# Fitting a minibinder to a bacterial thioesterase

A tyrosine sits on a strand of the target, a bacterial thioesterase family protein, among valines and near a stretch of acidic helix. An 87-residue minibinder starts with its second helix against this strand.

Target sequence: MIDAPLCLFRTRVPPEWVDYNGHMSESRYLEAVGDNSDAFFRLIGIDDAYRATGHSLYTVETHLRHLGEAAEGDRLRCTLQLLDHDTKRVHFFHRVVAEADDRLLATAEQMLVHVDIGAARSAPIPDAVREKLADIARAHAPLARPDGAGRSIGIPR

Starting binder: SRGHAQSLFAFLERMLEKGASAREVFLQIVAFAAVMAEYLGMSPEEAYAFMKEVVEYVLERLRPLMSPEDYEWLRRELEKVLEEMAQ

Folding the sequences together gives this model.
């Protein structure tokens, strides 16, 4: 069965991830998100062997929200909800959560484009990968739309 | 654009650590810039400016990470791309 949402990456905040105030640095949330994405890519078949064929997924947009703080030694889990996909694109939503109390620490909404690197252009996602995306999309269809997904950045008026 | 170039450089650095060739690095830079320009709907002038910014950013930072021969080859190939885009 496919987990809804996916939970593909866990870590404990190491000493090198915290700043002089003892809080996890902003850039490290993006690293955790990146590791969660890499696990997702492997799950759908976009691994090192796939990339060796000259194809990949490129992240073209990220909307990161910082909602809470983490300290050295905190256990984190990252979840991924697939929001949408089409012939060339993947749209998903990460949550970085403190395991101790399920406090939401950060979210990252990302858009990705499938690329033929040699041709330097977007390219259709192969059927084998599309089938895995479709399976995940079906499993995630009952999930509520994440708070903040699709939000434009701006000054509220 | 600067944030995009920073992300690309981090990826290129890891590629080189894993033994990627200068040719592989070249293809990655060109594909990144082209796909981003396509996604953001850039005009030809905007795409050229973006490519130029990306190329300048990454070449400055790649120089110490590549042999002089590979770096010069990469620099020349990227300049050819910029010249073609400027026509």
């Amino acid at each position: 069965m496919i987990d809804a949402p996916l939970c593909l990456f866990r870590t404990r905040v190491p000493p090198e991830w915290v700043d002089y105030n003892g809080h996890m640095s902003e850039s490290r949330y993006l690293e955790a998100v990146g590791d969660n994405s890499d696990a997702f890519f492997r799950l759908i078949g976009i691994d090192d062997a796939y990339r060796a064929t000259g194809h990949s997924l490129y992240t073209v947009e990220t909307h990161l929200r910082h909602l809470g703080e983490a300290a050295e030694g905190d256990r984190l889990r990252c979840t991924l909800q697939l929001l949408d996909h089409d012939t060339k694109r993947v749209h998903f939503f990460h949550r970085v959560v403190a395991e101790a109390d399920d406090r939401l620490l950060a979210t990252a909404e990302q858009m990705l484009v499938h690329v033929d690197i040699g041709a330097a252009r977007s390219a259709p996602i192969p059927d084998a990968v599309r089938e895995k995306l479709a399976d995940i999309a079906r499993a995630h269809a009952p999930l509520a739309r994440p708070d903040g997904a699709g939000r434009s950045i701006g000054i509220p008026r | 654009s600067r944030g995009h170039a920073q992300s690309l450089f981090a990826f290129l650095e890891r590629m080189l650590e894993k033994g990627a060739s200068a040719r592989e690095v070249f293809l990655q830079i060109v594909a990144f810039a082209a796909v981003m320009a396509e996604y953001l709907g850039m005009s030809p002038e905007e795409a050229y400016a973006f490519m130029k910014e990306v190329v300048e950013y990454v070449l400055e930072r790649l120089r110490p990470l590549m042999s002089p021969e590979d770096y010069e080859w990469l620099r020349r190939e990227l300049e050819k791309v910029l010249e073609e885009m400027a026509q």

All structures here, and the effect of every change, come from computational prediction rather than measurement. Each mutant is built on and compared with the template, the best design so far.

## L27Q

Problem: Binder L27, on the second helix, only grazes target I117. Is predicted binding diminished when it becomes glutamine?

Solution: No, it is essentially undiminished, and the template stays. Glutamine grazes I117 too, so this peripheral position probably depends little on being hydrophobic.

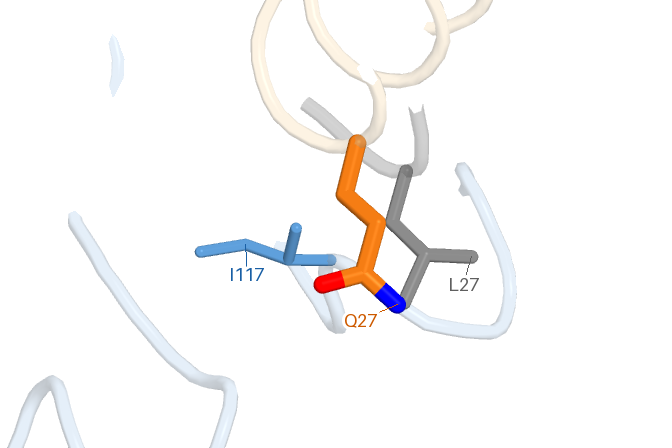
L27Q beside target I117, with the old side chain in gray, the new one in orange and target residues in blue. Dashes in these pictures mark polar contacts in a single prediction; the text goes by what most predictions agree on, which may be fewer bonds.

## Q28L, A31F, V35L and M36W

Problem: Binder Q28 hydrogen-bonds to the target's tyrosine, Y58. Binder A31 lies against target Y58, I117 and A120, V35 against Y58, V113, V115 and R121, and M36 against V60. Is it correct that this mutant outperforms the template in predicted binding?

Solution: Incorrect; it underperforms badly, and no reliable bound arrangement emerges. Added bulk may keep the helix from seating, but no single change can be blamed.

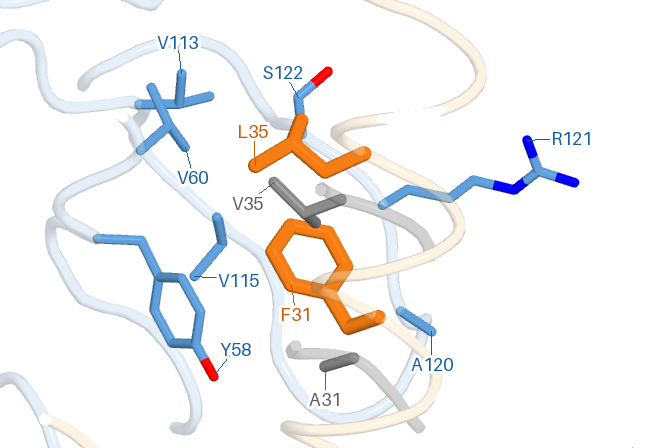
V35L and A31F among target Y58, V60, V113, V115 and A120 to S122.

## Q28H

Problem: Binder Q28 both rests on target Y58 and hydrogen-bonds to it. Does histidine here gain or lose predicted affinity?

Solution: It gains, and Q28H enters the template. Histidine keeps the hydrogen bond and packing with Y58 and also reaches target I117. A flat, polar ring plausibly suits a tyrosine neighbor better than a flexible amide does.

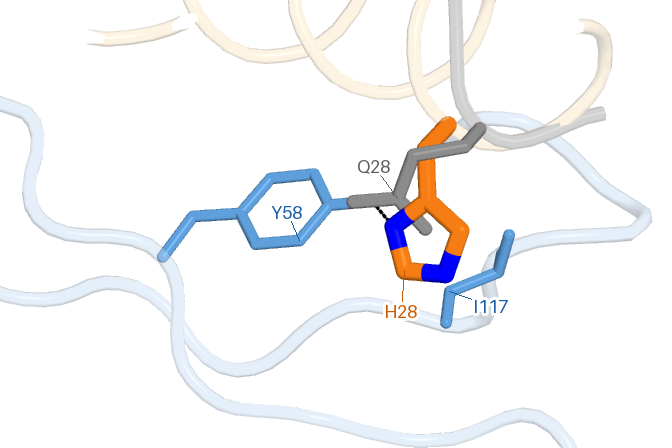
Q28H with target Y58 and I117.

## A31M

Problem: Binder A31 nestles among target Y58, I117 and A120. Is modelled binding diminished in the A31M mutant?

Solution: Yes, greatly. Methionine adds target V115 to these partners, but binder H28 loses target I117, binder A34 loses A120, and binder V35 loses R121. The longer side chain seems to wedge its neighbors away.

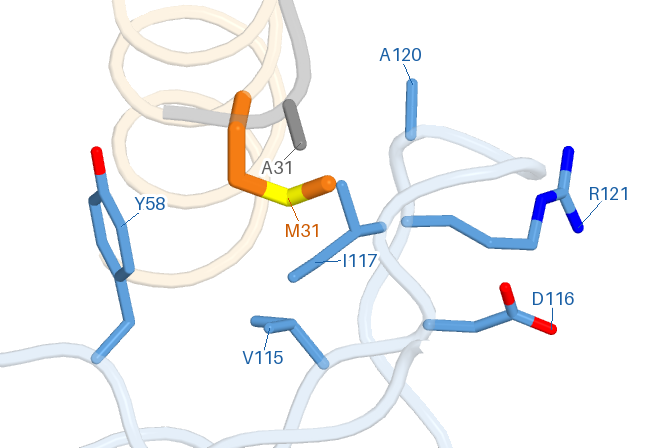
A31M amid target Y58, V115, D116, I117, A120 and R121.

## A10F, E17R, F32Y and A34G

Problem: Binder A10 and E17, on the first helix, make no lasting target contact. Binder F32 rests on target Y58, and binder A34 on A120. Is this mutant predicted to outperform the template?

Solution: It is, and all four changes carry forward. F10 packs against target L30 and E31, while R17 forms a salt bridge with E31 despite nearby target R28. The unchanged binder R14 now pairs with E31 and hydrogen-bonds to the backbone of target G34.

On the second helix, Y32 still meets Y58, G34 only brushes A120, and H28 loses I117. Engaging the first helix probably explains the gain, though no change is isolated.

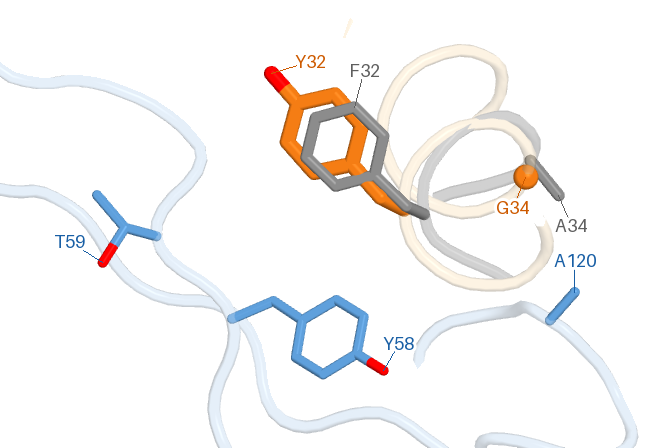
F32Y and A34G near target Y58, T59 and A120.

## A5G, F10D, F26Y and G34S

Problem: Binder A5 and F26 have no steady target partners, F10 covers target L30 and E31, and binder G34 brushes A120. Does this mutant gain or lose computed affinity?

Solution: It loses. S34 packs on target A120 and H28 regains I117, but G5, D10 and Y26 make no steady contact, and R14 releases target E31 and G34. Aspartate beside the acidic E31 is a plausible, unproven culprit.

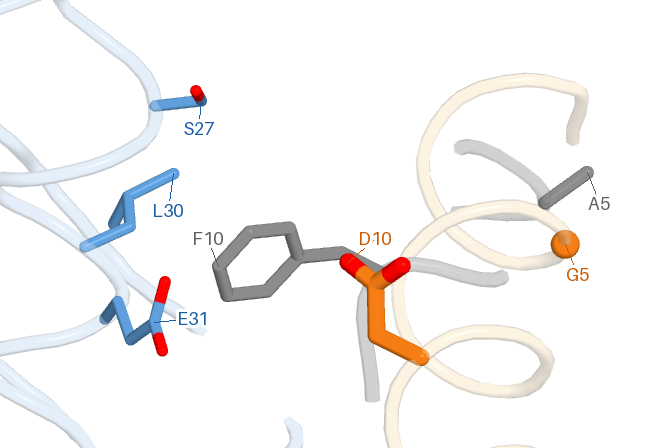
F10D and A5G, with target S27, L30 and E31.

## F11E

Problem: Binder F11, on the first helix, has no steady contact with the target. Is predicted binding diminished when it becomes glutamate?

Solution: No; it is enhanced, and F11E joins the template. E11 has no steady target partner either, so the contacts do not explain the gain.

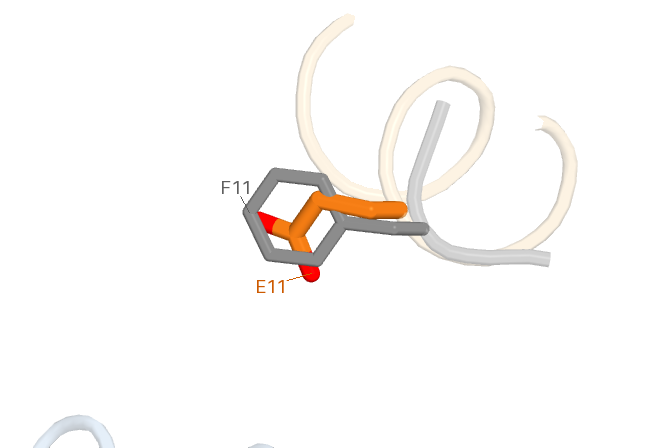
F11E, with no target residue close enough to be drawn.

## A31L

Problem: Binder A31 still sits against target Y58, I117 and A120. Is it correct that A31L outperforms the template in modelled binding?

Solution: Incorrect; it falls far behind. Leucine touches the same residues, yet binder F10 and R14 lose contacts with target E31, and binder K18 loses its salt bridge to target D38. As with methionine, extra bulk here appears to shift the binder, this time disturbing the first helix.

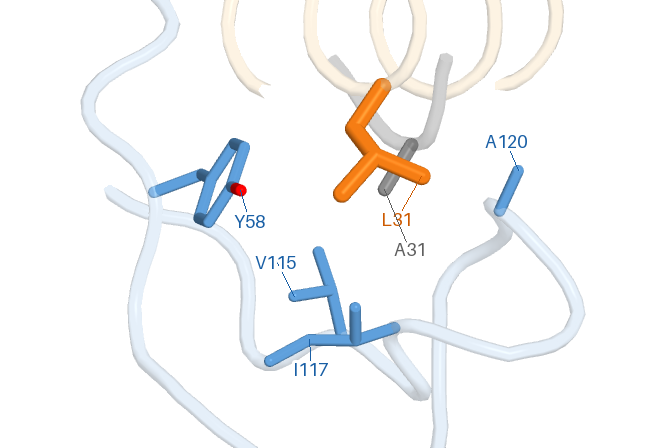
A31L among target Y58, V115, I117 and A120.

## F10A, E11F, H28Q and R63K

Problem: Three of these changes restore starting residues. Binder F10 touches target L30 and E31, H28 bonds to Y58, and E11 and the third helix's R63 lack steady partners. Does the mutant gain or lose predicted affinity?

Solution: It loses heavily. Q28 keeps the Y58 contacts, but A10, F11 and K63 make none that last, and R14 loses its bonds to target E31 and G34. The drop fits the earlier gains from H28 and E11, although the shares cannot be separated.

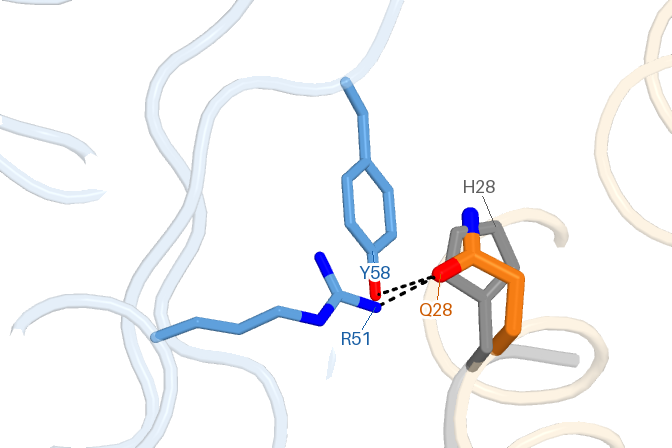
H28Q with target R51 and Y58.

## E38L

Problem: Binder E38, on the second helix, hydrogen-bonds to the side chain and backbone of target S122. Is computed binding diminished with leucine here?

Solution: Yes, diminished. Leucine leans on target R121 but cannot hydrogen-bond through its side chain. Binder R14 trades its bonds to target E31, G34 and D38 for packing on D35 and D38, and binder K18 nears the like-charged target R42. The glutamate may help position the whole binder.

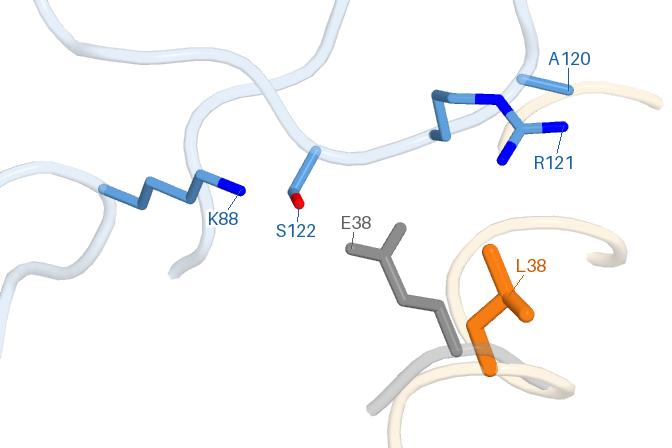
E38L near target K88, A120, R121 and S122.

## L27M

Problem: Binder L27 skims target Y58 and I117. Is the L27M mutant predicted to outperform the template?

Solution: No; performance is on par, and leucine stays. Methionine packs more fully against I117, but as with glutamine, this edge position seems to matter little.

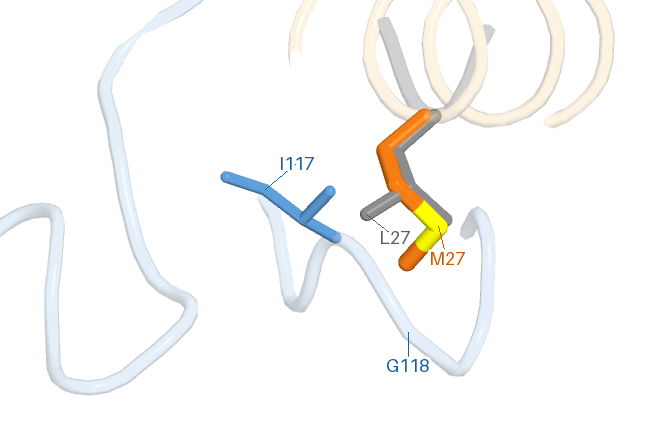
L27M beside target I117 and G118.

## E38F

Problem: Binder E38 is hydrogen-bonded to target S122. Does phenylalanine here gain or lose modelled affinity?

Solution: It loses a great deal. The ring finds no steady partner, and binder R14 and K18 shift as they did with leucine. Both results suggest that hydrophobic bulk cannot replace the bonding to S122.

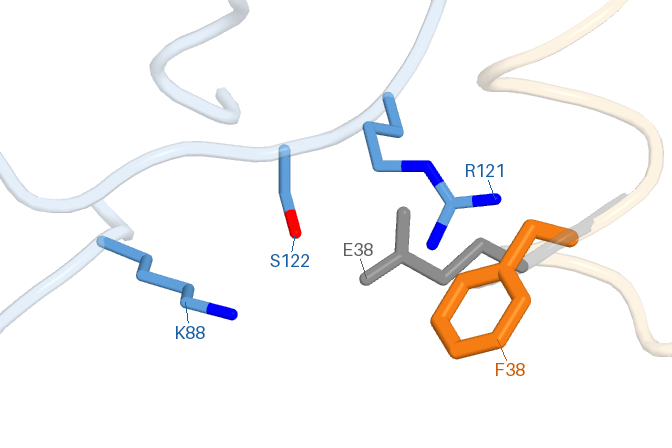
E38F near target K88, R121 and S122.

## F10L, L27E, E38P and Y39A

Problem: Binder F10 covers target L30 and E31, L27 skims Y58 and I117, and E38 bonds to S122. Binder Y39 spreads over target V60, E61, M111 and V113, hydrogen-bonding to E61. Is predicted binding diminished in this mutant?

Solution: Yes, sharply. L10 keeps only L30, E27 grazes I117, P38 and A39 lose their target contacts, and R14 loses its salt bridge to E31. Proline may also distort the helix, so several causes are plausible.

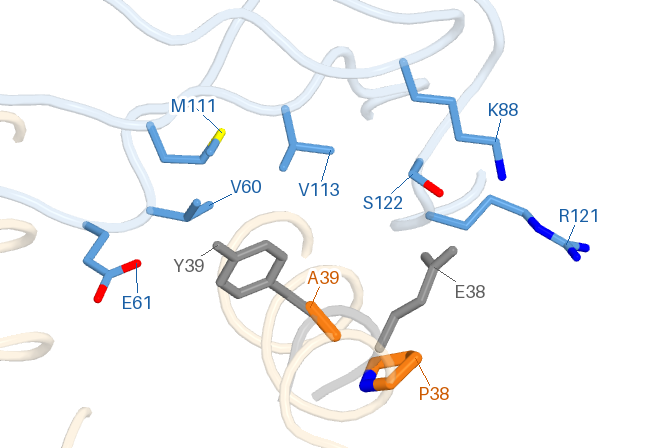
Y39A and E38P facing target V60, E61, K88, M111, V113, R121 and S122.

## F10H

Problem: Binder F10 lies across target L30 and E31. Is it correct that histidine outperforms it in computed binding?

Solution: Incorrect; the two are about level, and F10 remains. Histidine covers the same residues, suggesting that a flat ring serves here even when it is more polar.

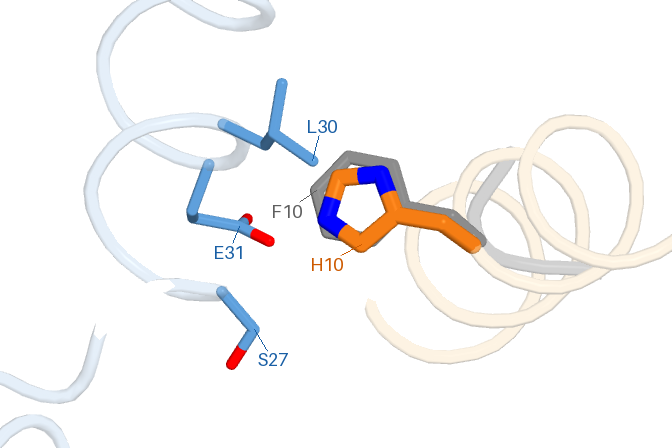
F10H with target S27, L30 and E31.

## K18R

Problem: Binder K18, on the first helix, forms a salt bridge with target D38. Does arginine gain or lose predicted affinity?

Solution: Neither; predicted affinity is conserved, and K18 stays. Arginine makes the same bridge, so either positive side chain appears adequate.

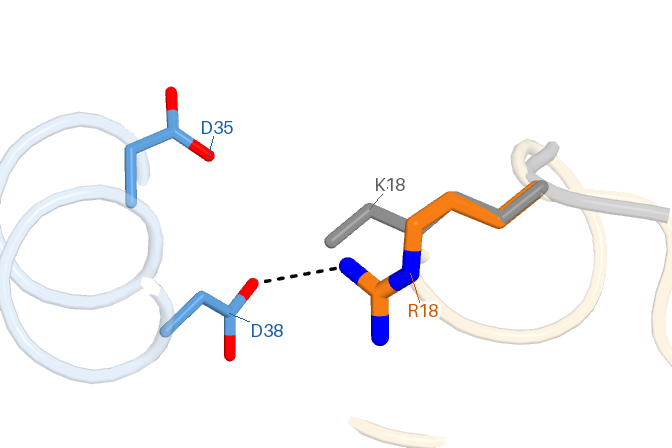
K18R near target D35 and D38.

## F10Y, R14A, E38I and Y39H

Problem: Binder R14 forms salt bridges with target E31, D35 and D38 and bonds to the G34 backbone. Binder F10 covers target L30 and E31, E38 holds S122, and Y39 spans V60, E61, M111 and V113. Is modelled binding diminished in this mutant?

Solution: Yes, severely. Y10 touches target S27 and L30, A14 loses contact, I38 merely leans on R121, and H39 retains only V60. Binder E11 gains a hydrogen bond to target T59, apparently too little to offset the combined losses.

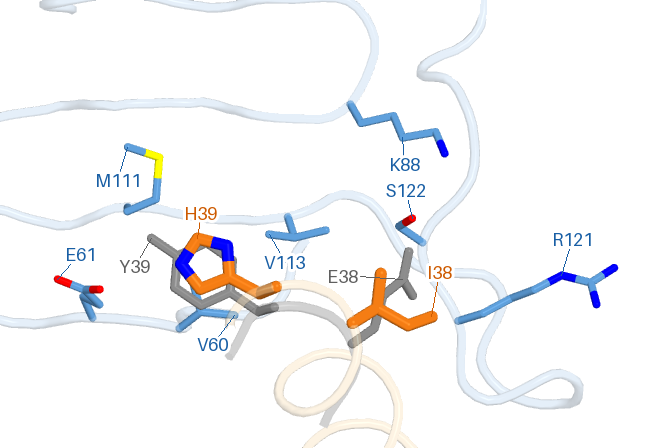
Y39H and E38I facing target V60, E61, K88, M111, V113, R121 and S122.

## What the predictions favor

The best design carries A10F, F11E, E17R, Q28H, F32Y and A34G. It is predicted to bind far better than the start, with a confidently modelled interface.

Final binder: SRGHAQSLFFELERMLRKGASAREVFLHIVAYAGVMAEYLGMSPEEAYAFMKEVVEYVLERLRPLMSPEDYEWLRRELEKVLEEMAQ

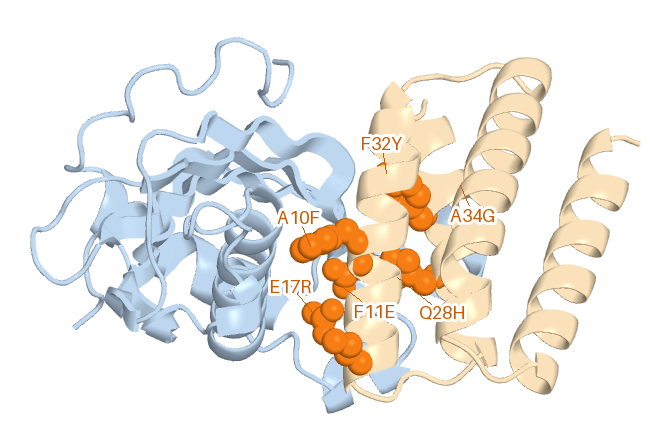
The final complex, with the target pale blue, the binder pale orange and side chains that differ from the start as orange spheres.

On the binder's second helix, the predictions favor histidine at 28 against target Y58, a small alanine at 31, and glutamate at 38 to hydrogen-bond with target S122. Binder Y32, V35, M36 and Y39 complete the packing over the target's strands, though none is tested alone. Position 27 accepts leucine, glutamine or methionine.

On the first helix, the modelled interface pairs positive side chains at 14, 17 and 18 with target E31, D35 and D38. Phenylalanine or histidine at binder position 10 covers target L30, and glutamate beats phenylalanine at 11 for reasons the contacts leave open.

Above all, the predictions argue against bulk at binder position 31, hydrophobic replacements at 38, and changes that cost binder R14 its hold on the target's acidic helix.